Designing a minibinder against a Streptomycetaceae sigma-70 region 4 domain-containing protein

Target sequence: MFVSLRRRGEVPVRASRPQWSPGDAPQPTIELVLPLEYTAFCLLHQDRYLHYTRERVQDAWMSRQVVEAVLGNLATIWPTVISSPRPAAVAWRLLDALITSALGGRQAGAAQPADAVHQLLPRAQADAVILRCRLDLSEKEAAELMGVEAPAVASQLRMAQRALPGRWTAAPAGAQP

Starting binder, 68 residues: MSLSEAERKFLEASRRFLRRARAAGAVDAVDAEEAERLIENASSPEDFERLESVWRRIWRERLRRQRQ

The site is mainly helical. Target Leu36, Ala40, Leu43 and Leu44 form a hydrophobic strip, bordered by polar and charged residues that include Glu37, Thr39, Gln46, Asp47 and Arg48. The starting binder meets it with helices 1 and 3. All structures and binding effects here are computational estimates, and only experiments could confirm them.

Every edit is made in the binder. Each trial is compared with the baseline, the best design so far, and its edits are carried forward only where stated.

1. Q: How does K9F, in helix 1, compare with the starting design?
A: It ranks far lower. Binder Lys9 only brushes target Ala40, yet with phenylalanine there the binder cannot be placed reliably on the target. Exchanging a charge for an exposed hydrophobic ring may disfavor this helix surface, but the contacts do not explain so large a drop.

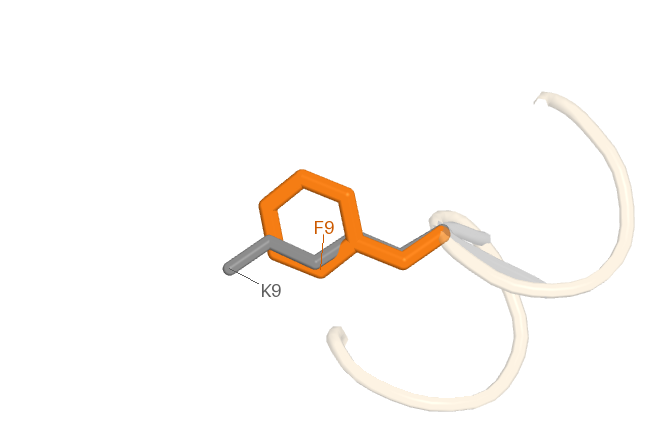
K9F laid onto the earlier pose, with the old side chain gray and the new one orange; target residues, blue in other close-ups, are too distant to be drawn. Only one of the repeated predictions is pictured each time, with dashes for its possible hydrogen bonds; the text follows the consensus of the predictions, so the two can differ.

2. Q: What follows from Q66D, near the end of helix 3?
A: The edit is predicted to strengthen binding, and it enters the baseline. Binder Gln66 has no consistent partner, whereas Asp66 lightly touches target Leu50 and Arg64. Binder Arg62 also gains packing against target Asp47 and a hydrogen bond to target His51. A negative charge near the target's Arg64 may help settle this end of the helix.

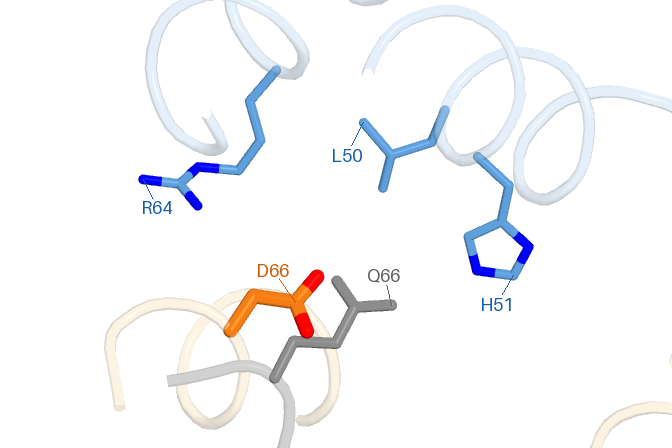
Q66D with target Leu50, His51 and Arg64.

3. Q: What does S14I do in helix 1?
A: It is expected to reduce affinity sharply. Binder Ser14 grazes target Leu43, and the isoleucine variant has no dependable bound arrangement. A greasier neighbor for a leucine sounds attractive, but there may be too little room here for a larger, branched side chain.

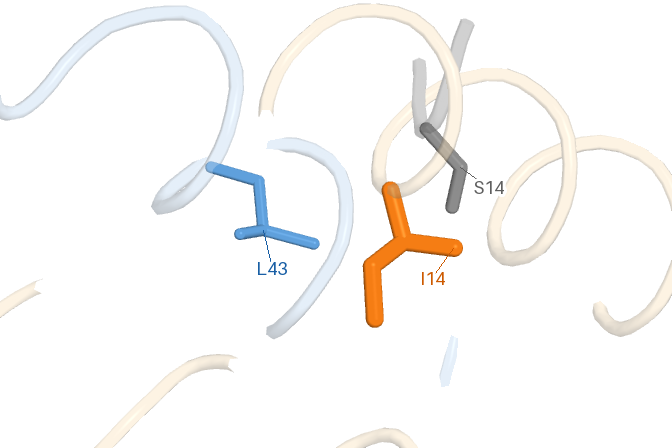
S14I beside target Leu43.

4. Q: How does the binder fare with E52L, in helix 3?
A: Far lower in the ranking. Binder Glu52 makes only glancing contact with target Val3, Ser4, Leu36 and Thr39, and with leucine the placement of the binder becomes uncertain. The position may need a polar side chain, although these light contacts do not establish why.

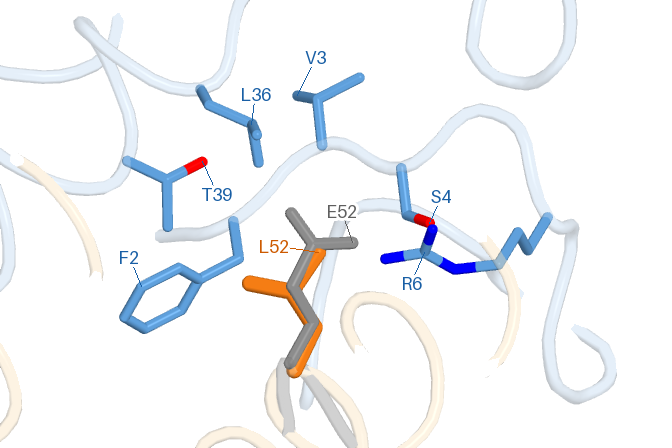
E52L laid onto the earlier pose, with target residues including Val3, Ser4, Leu36 and Thr39.

5. Q: What happens when F17Y+W55F changes aromatic residues in helices 1 and 3?
A: The pair is predicted to strengthen binding greatly, and both edits join Q66D in the baseline. Binder Phe17 rests against target Leu43. Tyr17 keeps that contact, extends to target Gln46 and Asp47, and hydrogen-bonds to Gln46. Binder Phe55 meets target Leu43 as the larger tryptophan does.

Elsewhere, binder Arg20 regains a salt bridge to target Asp47, while binder Trp59 picks up packing against Asp47 and a hydrogen bond to target Glu68. Binder Ala13 and Arg62 lose their packing with target Leu43 and Asp47, respectively. Tyrosine plausibly suits the boundary between hydrophobic and polar surface, but the gain belongs to the two edits together.

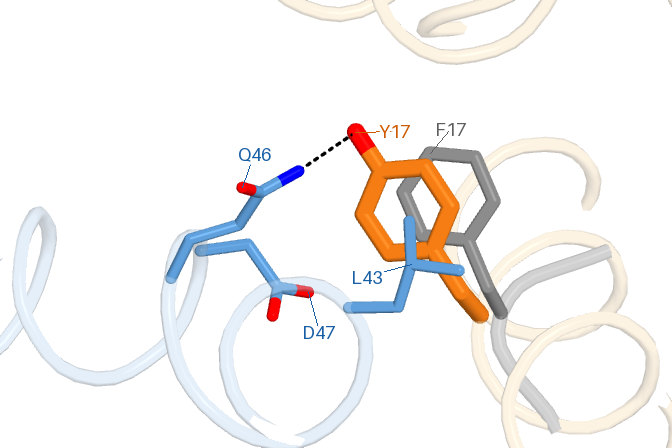
F17Y with target Leu43, Gln46 and Asp47.

6. Q: Where does L63G, late in helix 3, leave the design?
A: It ranks about level with the baseline, which keeps Leu63. That leucine lies against target Leu50 and Arg64, while glycine only skims Arg64. Binder Trp59 loses packing with target Asp47 but gains it with target Arg64 and Val67, and its backbone hydrogen-bonds to Arg64. These new contacts may offset the missing side chain.

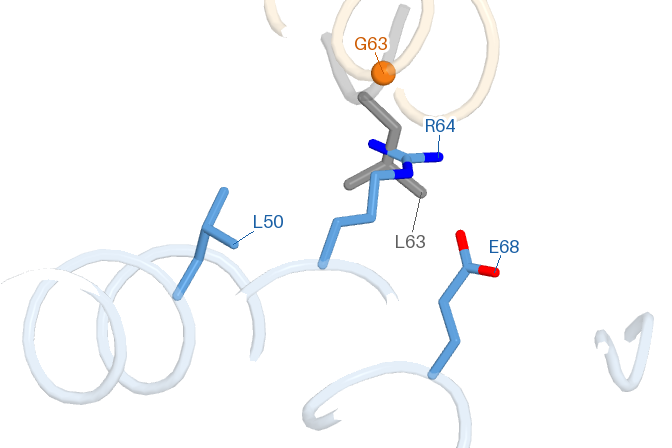
L63G with target Leu50, Arg64 and Glu68.

7. Q: What is the effect of R20K+L63F, in helices 1 and 3?
A: Binding is predicted to weaken greatly. Binder Arg20 hydrogen-bonds to the backbone of target Leu43 and Leu44, forms a salt bridge with Asp47 and lies against Arg48. Lys20 retains only the proximity to the like charge of target Arg48. Binder Phe63 keeps the leucine's contacts with target Leu50 and Arg64.

The binder also shifts: its Tyr17 and Trp59 lose packing with target Asp47, and its Arg62 loses the bond to target His51. Lysine probably cannot reproduce the spread of hydrogen bonds from arginine's guanidinium group, though the bulkier Phe63 may contribute too.

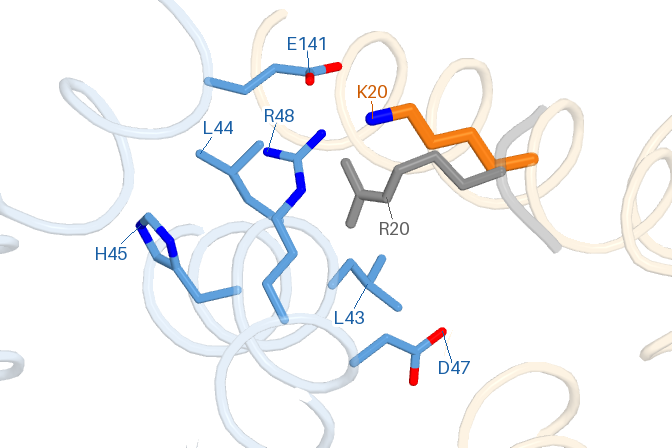
R20K with target residues including Leu43, Leu44, Asp47 and Arg48.

8. Q: How does E7L+A13Y, both in helix 1, compare?
A: This variant ranks far below the baseline. Binder Glu7 sits against target Leu36, and binder Ala13 against target Ala40 and Leu44. After the edits, no trustworthy pose emerges. A tyrosine ring may crowd a space that fits alanine's methyl group, but its effect cannot be separated from that of Leu7.

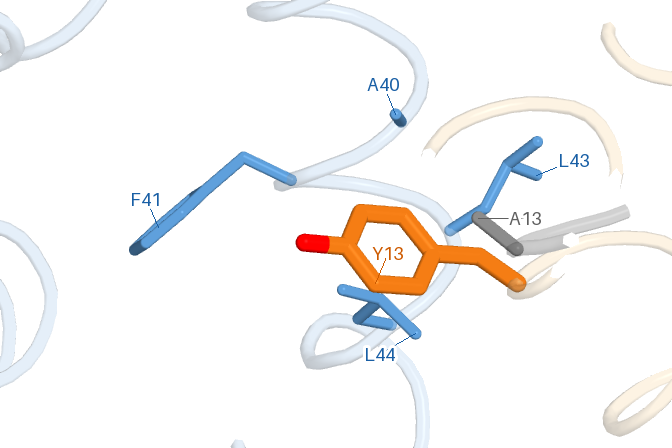
A13Y laid onto the earlier pose, with target Ala40, Phe41, Leu43 and Leu44.

9. Q: What comes of R56K, in helix 3?
A: Predicted affinity is essentially unchanged, and the baseline stands. Binder Arg56 has no persistent target contact in the baseline. Lys56 reaches target Phe2, and binder Trp59 adds contact with target Met1. The charge is conserved, and extra contact with the tip of the target chain appears to be worth little.

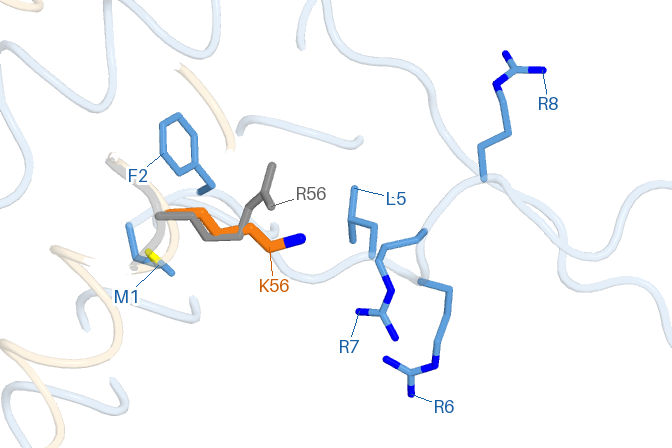
R56K with target residues including Met1, Phe2 and Leu5.

10. Q: What do the two methionines of F55M+L63M do in helix 3?
A: They are expected to reduce affinity substantially. Binder Met55 still meets target Leu43, while binder Met63 keeps target Leu50 but lets go of Arg64. Binder Tyr17 loses both its packing and its hydrogen bond with target Gln46, which now bonds to binder Trp59, and binder Glu7 loses target Leu36. The rigid Phe55 ring may help position its neighbors in a way that flexible methionine cannot, although neither edit is tested alone.

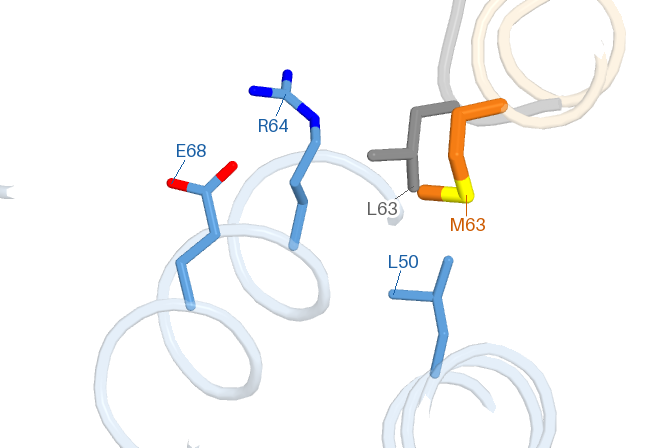
L63M with target Leu50, Arg64 and Glu68.

11. Q: How does R20E+E52Q, which changes charges in helices 1 and 3, turn out?
A: The design ranks lower. Binder Glu20 holds none of arginine's contacts with target Leu43, Leu44, Asp47 and Arg48. Binder Gln52 keeps glutamate's packing and hydrogen bond with target Thr39, adding contact with target Leu36 and a bond to the backbone of Leu34.

Binder Trp59 gains target Val67 and Leu71, but binder Phe10, Ala13 and Tyr17 lose packing with target Leu43, Leu44 and Gln46, respectively. One reading is that helix 1 loosens without Arg20 and the gains along helix 3 only partly compensate.

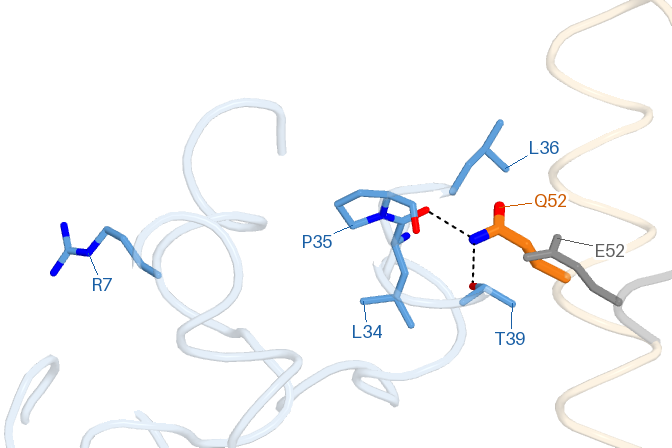
E52Q with target residues including Leu34, Leu36 and Thr39.

12. Q: What results from F10P, within helix 1?
A: A large loss of affinity is predicted. Binder Phe10 spans target Leu36, Thr39, Ala40 and Leu43. Pro10 merely grazes target Glu37, and the binder adopts a different pose. Proline removes the ring that covers the hydrophobic strip and lacks the backbone amide hydrogen that a helix uses, so both packing and helix shape probably suffer.

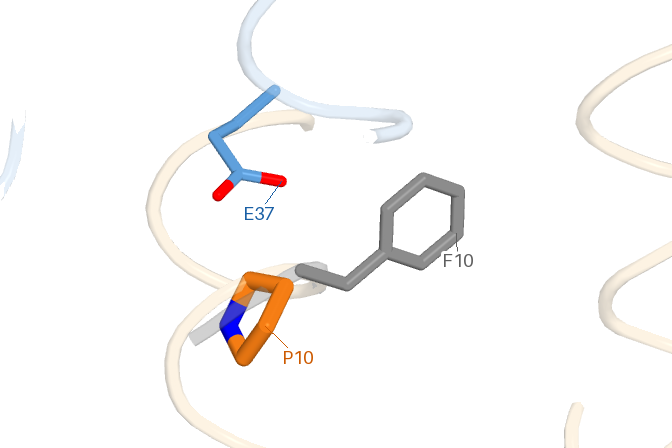
F10P with target Glu37, the old binder laid onto the new pose.

13. Q: What results from A6P, near the start of helix 1?
A: The ranking is about the same, so the baseline keeps Ala6. Both alanine and proline rest against target Glu37. Proline is often tolerated in the first turn of a helix, where its missing amide hydrogen matters little, which may explain the contrast with position 10.

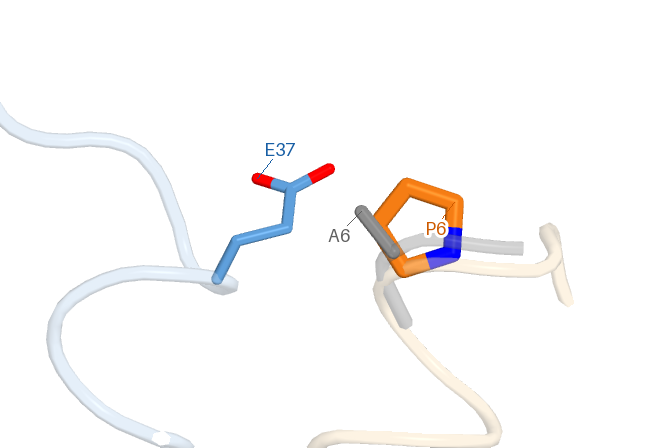
A6P beside target Glu37.

14. Q: How does the design respond to A13M, in the middle of helix 1?
A: The edit is predicted to weaken binding. Binder Met13 contacts target Ala40 and Leu44, just as alanine does. However, binder Arg16 loses packing with target Leu44 and binder Tyr17 with target Asp47, while binder Trp59 gains target Val67. The longer side chain may prop its neighbors away from the surface, consistent with the crowding suggested for tyrosine here.

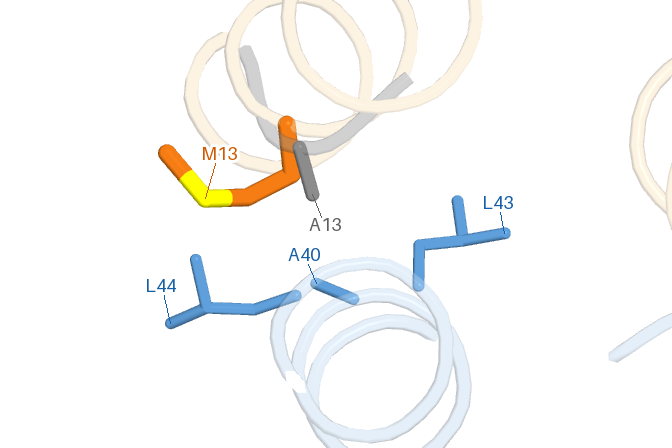
A13M with target Ala40, Leu43 and Leu44.

15. Q: Where does Y17L, in helix 1, rank?
A: Far lower than the baseline. Binder Tyr17 contacts target Leu43, Gln46 and Asp47 and hydrogen-bonds to Gln46, whereas the leucine variant cannot be positioned with confidence. Leucine is hydrophobic but has neither ring nor hydroxyl. Since the starting phenylalanine also supports a bound pose, aromatic shape and reach seem to matter here.

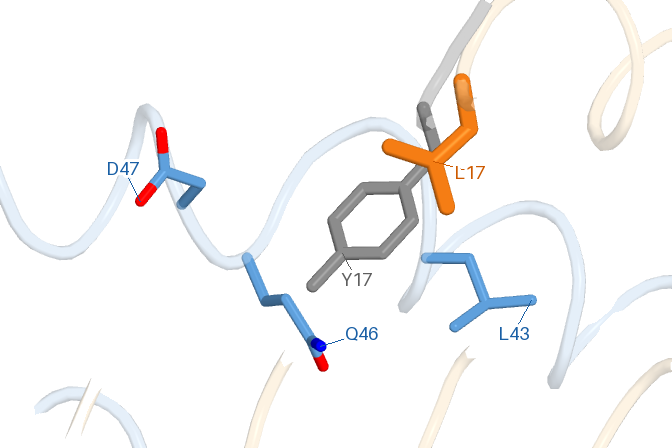
Y17L with target Leu43, Gln46 and Asp47.

16. Q: What does E52D+R62H do in helix 3?
A: Expected affinity holds roughly steady, and the baseline is retained. Binder Glu52 hydrogen-bonds to target Thr39, which the shorter Asp52 only brushes. Binder His62 replaces arginine's salt bridge to target Asp47 and hydrogen bond to target His51 with faint contacts. Binder Tyr17 also loses its bond to target Gln46. The contacts do not explain the level result, though polar bonds that compete with water may contribute little overall.

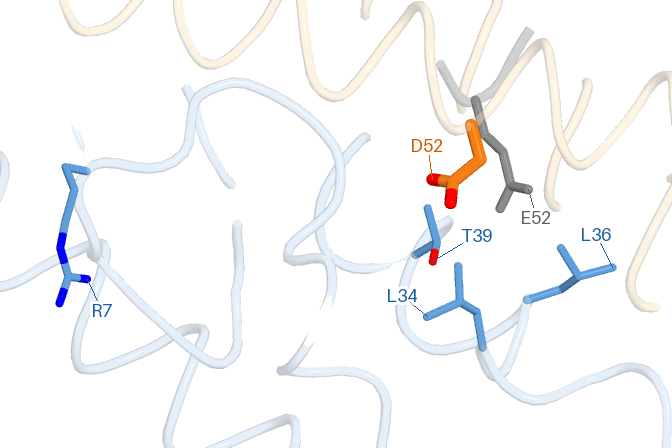
E52D with target Arg7, Leu34, Leu36 and Thr39.

The best design overall is that of trial 5, carrying F17Y+W55F+Q66D. It ranks far higher than the start, and its interface is predicted with confidence.

Final binder: MSLSEAERKFLEASRRYLRRARAAGAVDAVDAEEAERLIENASSPEDFERLESVFRRIWRERLRRDRQ

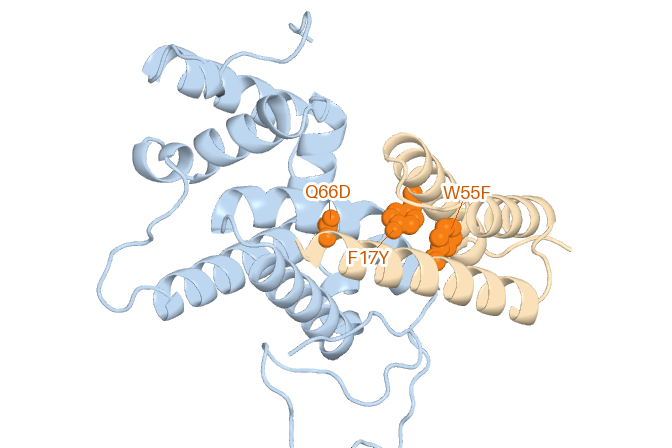
The final complex, with the target pale blue, the binder pale orange and the side chains changed by F17Y+W55F+Q66D as orange spheres.

The predictions favor a binder whose helix 1 lies close along the target's hydrophobic strip. That means a broad ring at binder position 10, small residues at 13 and 14, and an aromatic at 17, where tyrosine reaches from target Leu43 to Gln46 and Asp47. Arginine appears preferred at binder position 20, where it engages both the target backbone and Asp47, although that evidence comes from paired edits.

On helix 3, the favored design has Phe55, introduced together with Tyr17, against target Leu43. Binder Trp59 lies across target Gln46, Asp47 and Leu50, and an acidic residue at binder position 66 sits near target Arg64. Binder position 52 seems to want a polar side chain, while positions 6, 56, 62 and 63 tolerate at least some change.

The predictions argue against proline at binder position 10, extra bulk at 13 or 14, leucine at 17 or 52, and phenylalanine at 9. They also call for caution in replacing binder Arg20 or Phe55, even with a residue of similar charge or hydrophobicity.